A leucine on one of the target's helices stands amid three phenylalanines of the starting design, a 67-residue minibinder. The target is a cupin type-2 domain-containing protein from Burkholderiales, possibly just one domain of it. All structures and binding effects here are computed rather than measured.

Target: MNVTRSHEGQTVQVLGDRVTIKLPSDQSTHGLSIVTVHVPPGSGTPCVTHAQEEEVYFVLEGELLMHTPTERHHLQAGDMVHLPPLTPHGYRNPGEQPACFLAWTVGGPMDRFFVKMAESVHELPRDLDRMQAVMAEHGVECVS

Starting binder: DALRRERLKRELFRKFLRYIDRLKERRGGDHEFTDYEYARLFFSFKKKFYRRNRGRGDDDDDFDRDQ

Computed backbone of the complex, before any changes:
């Protein structure tokens, strides 16, 4: 039994968001990774797909707008979204307060993607080429 | 093909930075974009850039994308 406390876990900055790794994929027999994502007001991601990863986001605090090209869903604390592989998705904090969600991932090391993003991408637009390279390396593809 | 893809990638970044400079100028020159906004603008720009250049051997000279 391995306990990770609320203040524990590798914490990295991925552009505007703070990502804390609660369960690294290389410490899980089946490649499960678990992170928390703190999203300041107005921050988020464009719509992306993951080549092999299956994800679940569970909102812990605040509100989160989830979107695909065909859907938009406002989530509050306690709400969840399931994202099978190749499902287009983006998120944004549309509110004026910080948001936080828990992300579960299997099928690929999304925690390693976050660490590599944090290591390689510090400032936009300067680091856009590096951002695109890390995304490509980890099978993360931006969609419309 | 690999050489063409690399040339288009360099052209994409160059044109995107010029586009950002023009957007900043239209907004008074001191406008700042967040990282989220830069990423969103970039991937929208990239999609239009490659759609314009799909199946062509030419650069963006064949298409005005300022729309």
């Amino acid at each position: 039994m391995n306990v990770t406390r609320s203040h524990e876990g590798q914490t990295v900055q991925v552009l505007g968001d703070r990502v804390t790794i609660k369960l690294p994929s290389d410490q899980s027999t089946h490649g499960l990774s678990i992170v928390t994502v703190h999203v300041p007001p107005g921050s988020g991601t464009p719509c992306v797909t993951h080549a092999q990863e299956e994800e679940v986001y569970f909102v812990l605090e605040g509100e989160l707008l989830m979107h695909t090209p065909t859907e938009r869903h406002h989530l509050q604390a306690g709400d969840m979204v399931h994202l099978p592989p190749l499902t287009p998705h983006g998120y944004r904090n549309p509110g004026e307060q910080p948001a936080c969600f828990l992300a579960w991932t299997v099928g690929g090391p999304m925690d390693r993607f976050f660490v590599k993003m944090a290591e390689s991408v510090h400032e936009l637009p300067r680091d856009l080429d590096r951002m695109q390279a890390v995304m490509a390396e980890h099978g993360v593809e931006c969609v419309s | 093909d690999a050489l063409r893809r690399e040339r288009l990638k360099r052209e994409l970044f160059r044109k995107f930075l010029r586009y950002i400079d023009r957007l900043k100028e239209r907004r008074g020159g001191d406008h700042e974009f967040t990282d989220y906004e830069y990423a969103r603008l970039f991937f929208s720009f990239k999609k239009k850039f490659y759609r314009r250049n799909r199946g062509r051997g030419d650069d963006d000279d064949d298409f005005d994308r300022d729309q």

That leucine is the target's Leu128. Mutations are always in the binder, and each mutant is compared with the baseline, the best design so far.

## Mutant 1

Y36Q replaces a second-helix tyrosine lying against the target's Gly44, Thr45 and Arg92, while K46Y removes a hydrogen bond to target Gln132. The mutant underperforms in silico. With no reliable pose, either loss could be responsible.

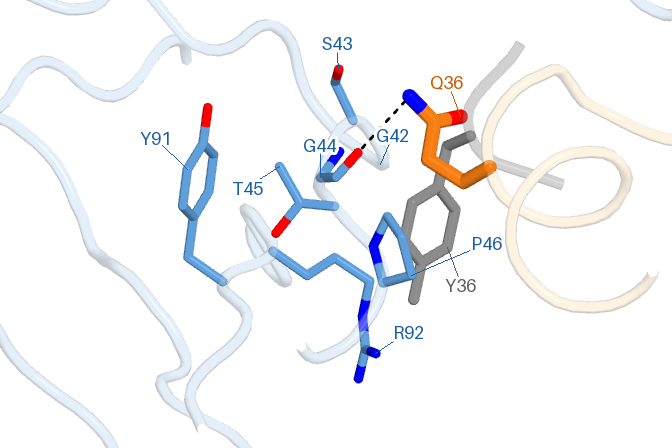
Y36Q near target Gly44, Thr45 and Arg92, with the old side chain gray, the new orange and the target blue. Each close-up shows one of several predicted models, with close polar atoms joined by dashes; the text counts only contacts that most of the models share.

## Mutant 2

F13M, A39D and K46I change residues touching the target's Leu128, Pro46 and Gln132, respectively. In silico, the trio badly underperforms, and its placement is uncertain. Burying a charge against proline is one possible cost.

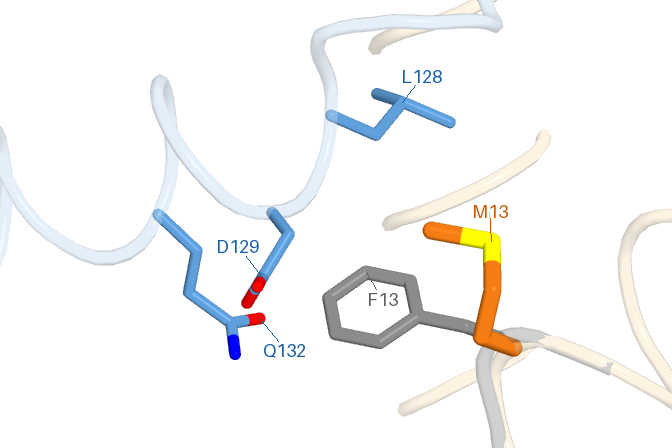
F13M, laid onto the earlier design's pose, beside target Leu128, Asp129 and Gln132.

## Mutant 3

F42L alone swaps out a second-helix ring resting on target Leu128 and Gln132. It underperforms by a wide margin in silico, with no dependable pose. Leucine is also hydrophobic, so the ring's size and flat face probably matter.

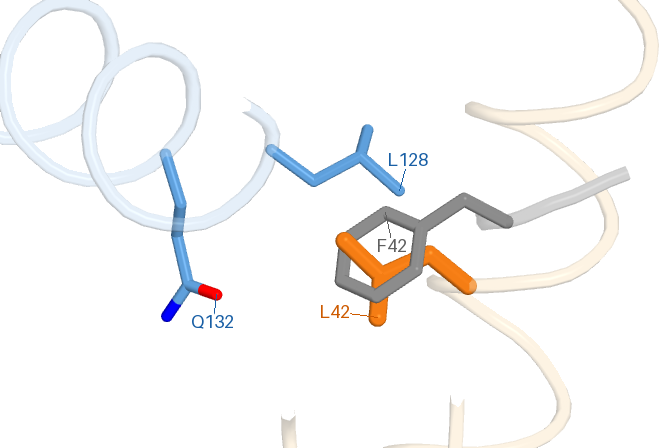
F42L beside target Leu128 and Gln132.

## Mutant 4

K9I alters a first-helix lysine without a steady partner; F13H and A39N alter the contacts with target Leu128 and Pro46. This combination heavily underperforms in silico. No trustworthy pose emerges, though making two nonpolar contacts more polar may contribute.

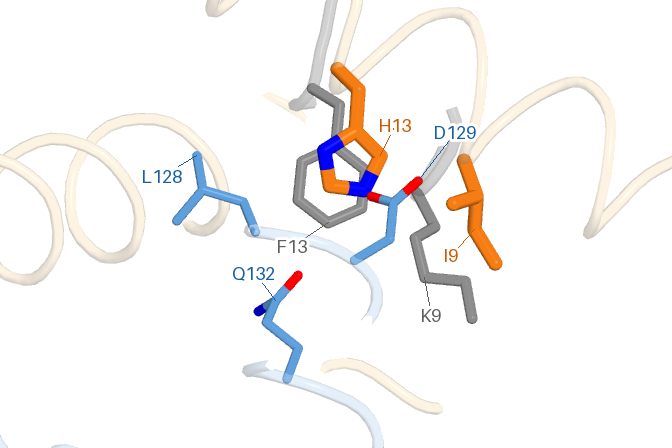
F13H and K9I near target Leu128, Asp129 and Gln132.

## Mutant 5

R10K changes an arginine with no stable contact, and A39L enlarges an alanine touching only target Pro46. The pair outperforms in silico and becomes the baseline. Lys10 remains unengaged, while Leu39 reaches the target's Leu15, Pro46, Leu124 and Met131. Filling this hydrophobic hollow is the likelier explanation, though neither mutation is tested alone.

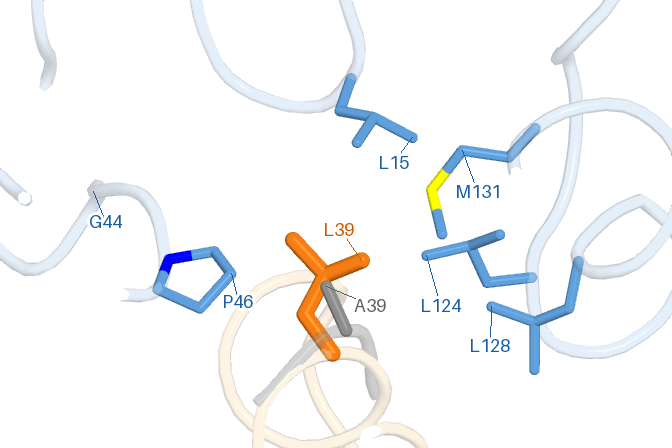
A39L among target Leu15, Pro46, Leu124 and Met131.

## Mutant 6

K9R revisits the unpartnered first-helix lysine. In silico it greatly outperforms the baseline and is carried forward. Arg9 forms a salt bridge with target Asp129 and lies against Gln132, presumably helped by its longer reach and broad guanidinium group. The second helix also shifts its contacts: Tyr36 and Arg40 meet target Pro46, while Phe43 trades target Met131 and Met135 for Val48.

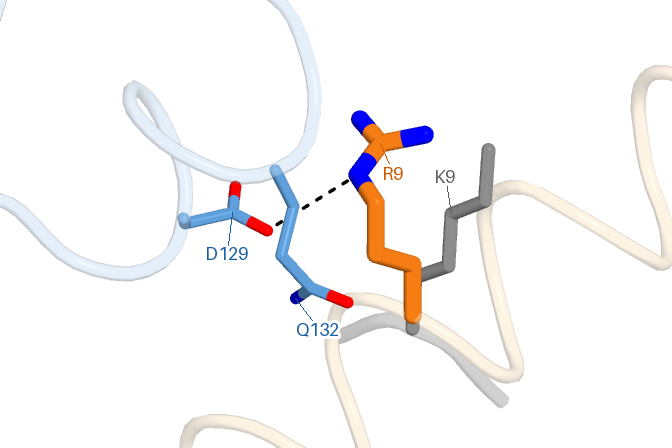
K9R beside target Asp129 and Gln132.

## Mutant 7

L3E and R18K change residues without steady contacts; F13K replaces a ring now touching target Arg126, Leu128 and Asp129. The mutant roughly matches the baseline in silico and is not kept. Lys13 hydrogen-bonds to the target's Arg126 backbone and pairs with Asp129. However, Arg9 loses its salt bridge and Lys46 its hydrogen bond, so gains and losses may cancel.

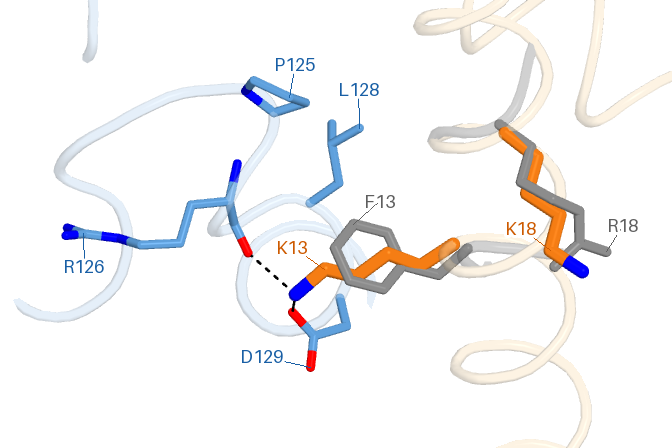
F13K and R18K with target Pro125, Arg126, Leu128 and Asp129.

## Mutant 8

F13L replaces the same ring, F43L one touching target Pro46, Val48 and Cys142, and K46P the lysine bonded to target Gln132. Together they underperform severely in silico. Both leucines contact less of the target, Arg9's salt bridge goes, and the new proline only grazes Gln132. It may also distort the second helix.

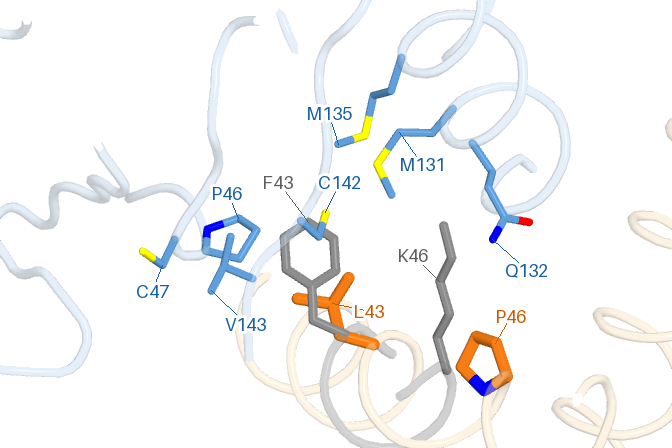
F43L and K46P near target Pro46, Gln132, Met135 and Cys142.

## Mutant 9

R9K reverts the arginine paired with target Asp129, L12I changes a leucine brushing target Gln132, and K47Q a lysine against target Ser144. The result underperforms in silico. Gln47 keeps its contact, but Lys9 and Ile12 hold none. Given mutant 6, losing the arginine is the probable cause.

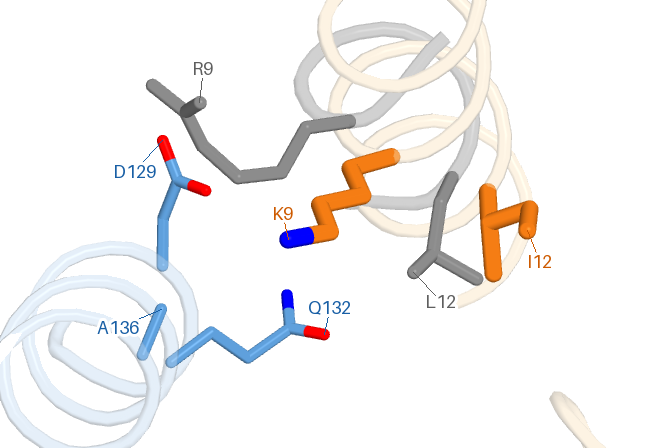
R9K and L12I near target Asp129, Gln132 and Ala136.

## Mutant 10

F13K again replaces the ring on target Arg126, Leu128 and Asp129, now with L17I, at the contact with target Pro125, and S44P, at a serine skimming target Ser144. This set outperforms in silico, and all three enter the baseline.

Lys13 binds the target's Arg126 backbone and takes over the Asp129 salt bridge, while Arg9 still packs there. Ile17 and Pro44 keep their predecessors' contacts. Phe16 gains target Pro125, and Phe43 regains target Met131. Since F13K brought no net gain in mutant 7, it cannot take sole credit; subtle repacking may help.

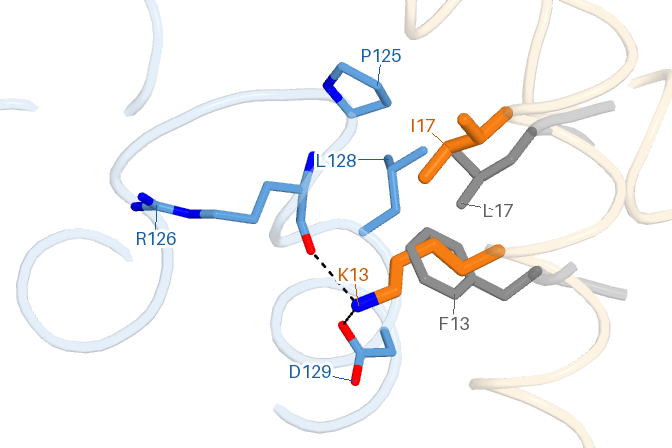
F13K and L17I beside target Pro125, Arg126, Leu128 and Asp129.

## Mutant 11

R40E reverses the charge of a second-helix residue that now lacks a steady partner. Performance in silico is essentially unchanged, and the baseline stays. Glu40 is equally unengaged, suggesting that charge matters little here.

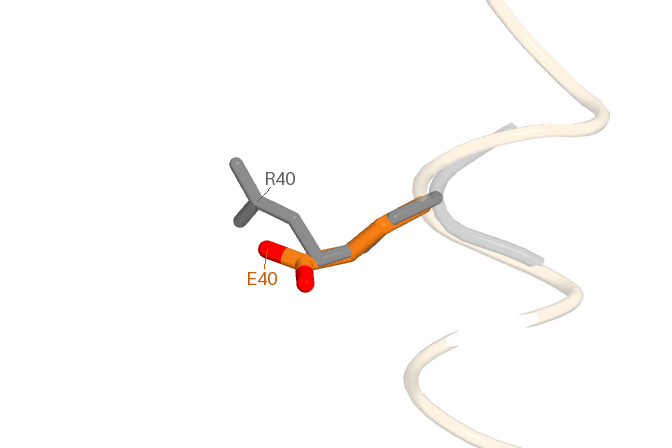
R40E, with no target residue close enough to draw.

## Mutant 12

D35Q changes an aspartate against target Leu15 and Leu124; F43L shrinks the ring on target Pro46, Met131, Met135 and Cys142. In silico, the pair underperforms. Gln35 gains a hydrogen bond to the target's Leu124 backbone but leaves Leu15, Leu43 misses both methionines, and Lys46 loses its hydrogen bond. The lost packing plausibly outweighs the new bond.

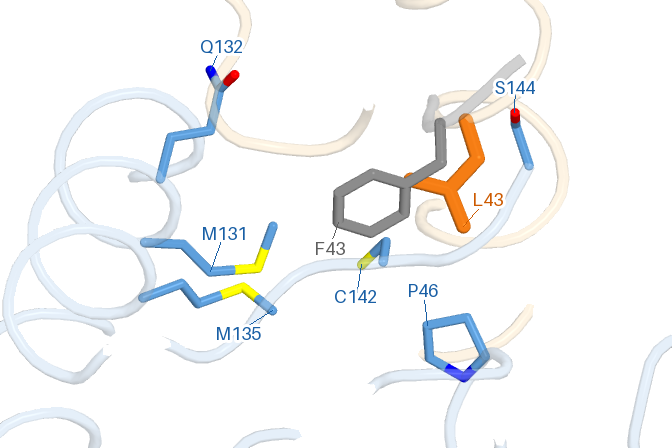
F43L near target Pro46, Met131, Met135 and Cys142.

## Mutant 13

D35N alters that same aspartate, Y36A strips the ring from target Gly44, Thr45 and Arg92, and K46Q replaces the partner of target Gln132. This mutant underperforms the baseline in silico. Gln46 preserves the hydrogen bond, but Asn35 loses target Leu15 and Ala36 has no lasting contact. The missing ring is the leading suspect, since glycine leaves backbone exposed for a flat side chain to cover.

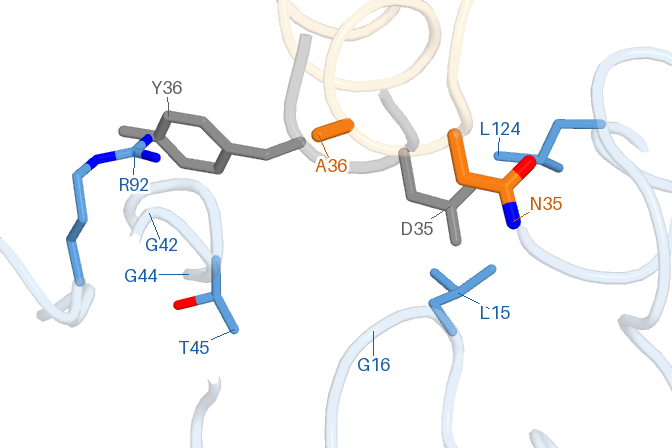
Y36A and D35N near target Leu15, Gly44, Thr45, Arg92 and Leu124.

## Mutant 14

R7K, G55D and D62E sit in the first helix, second helix and a loop, none steadily touching the target. The mutant runs level with the baseline in silico and is set aside. The new residues also stay unengaged. A salt bridge from Lys10 to target Asp129 disappears, apparently at little cost.

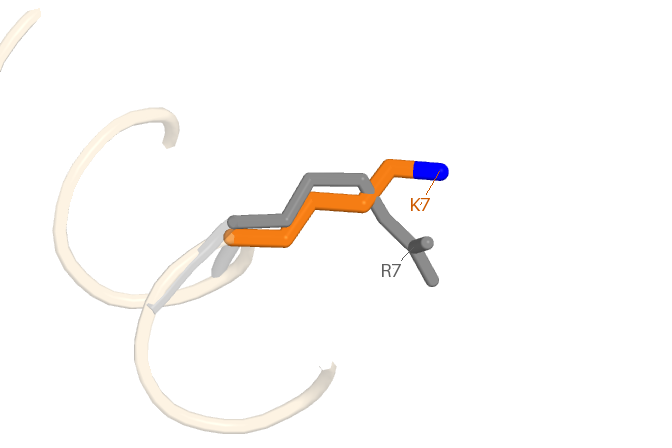
R7K, with no target residue within drawing range.

## Mutant 15

Y38L replaces a tyrosine lying on target Leu124 and Pro125. In silico it performs about equally, leaving the baseline in place. Leu38 retains only Leu124, so the ring's contact with Pro125 seems dispensable.

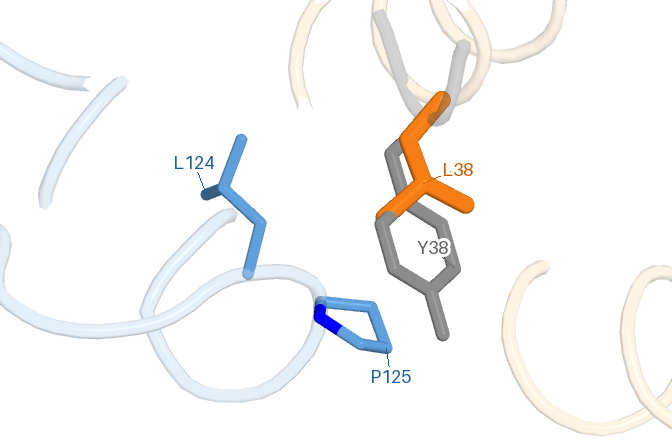
Y38L beside target Leu124 and Pro125.

## Mutant 16

Y36H changes the ring on target Gly44, Thr45 and Arg92, F42M the ring on target Leu128, Met131 and Gln132, and K46Y the lysine bonded to Gln132. The combination underperforms sharply in silico and cannot be placed reliably. Mutant 3 makes losing Phe42 a plausible cause, though the others may contribute.

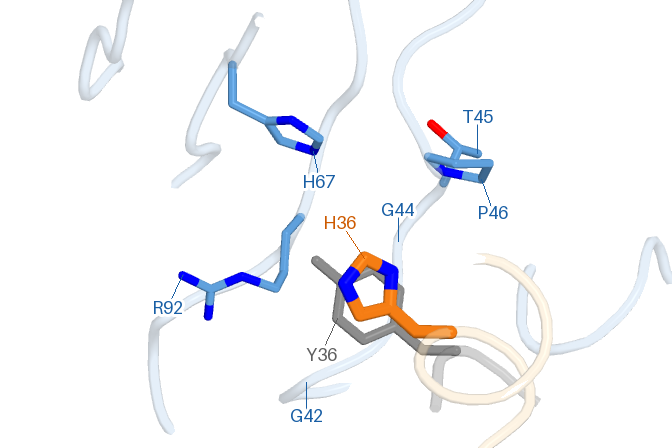
Y36H near target Gly44, Thr45, Pro46 and Arg92.

## What the target wants

The best design is mutant 10, carrying K9R, R10K, F13K, L17I, A39L and S44P. It far outperforms the start in silico, with a confidently predicted interface.

Final binder: DALRRERLRKELKRKFIRYIDRLKERRGGDHEFTDYEYLRLFFPFKKKFYRRNRGRGDDDDDFDRDQ

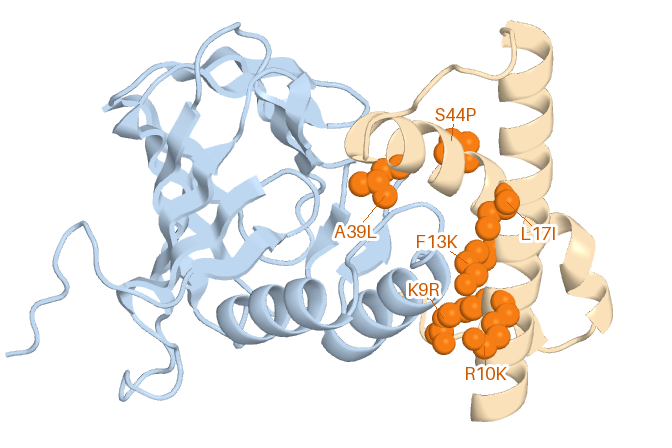
The final complex, target pale blue and binder pale orange, with side chains that differ from the start as orange spheres.

The predictions favor a hydrophobic core on the binder's second helix: Phe42 on target Leu128 and Met131, Leu39 between target Pro46 and Leu124, and Phe43 reaching both target methionines. Beside it, they favor Tyr36 over target Gly44 and a hydrogen-bonding residue at binder position 46 for target Gln132.

On the first helix, they favor Arg9, with Lys10 and Lys13 completing a positive cluster around target Asp129, while Phe16 and Ile17 cover target Pro125. Binder position 38 tolerates leucine, and position 40 either charge.

The clearest thing to avoid is replacing Phe42 with leucine, along with reverting Arg9 to lysine. The predictions also disfavor polar residues at binder position 39, smaller ones at 36 and 43, and tyrosine, isoleucine or proline at 46, though these were tested only alongside other mutations.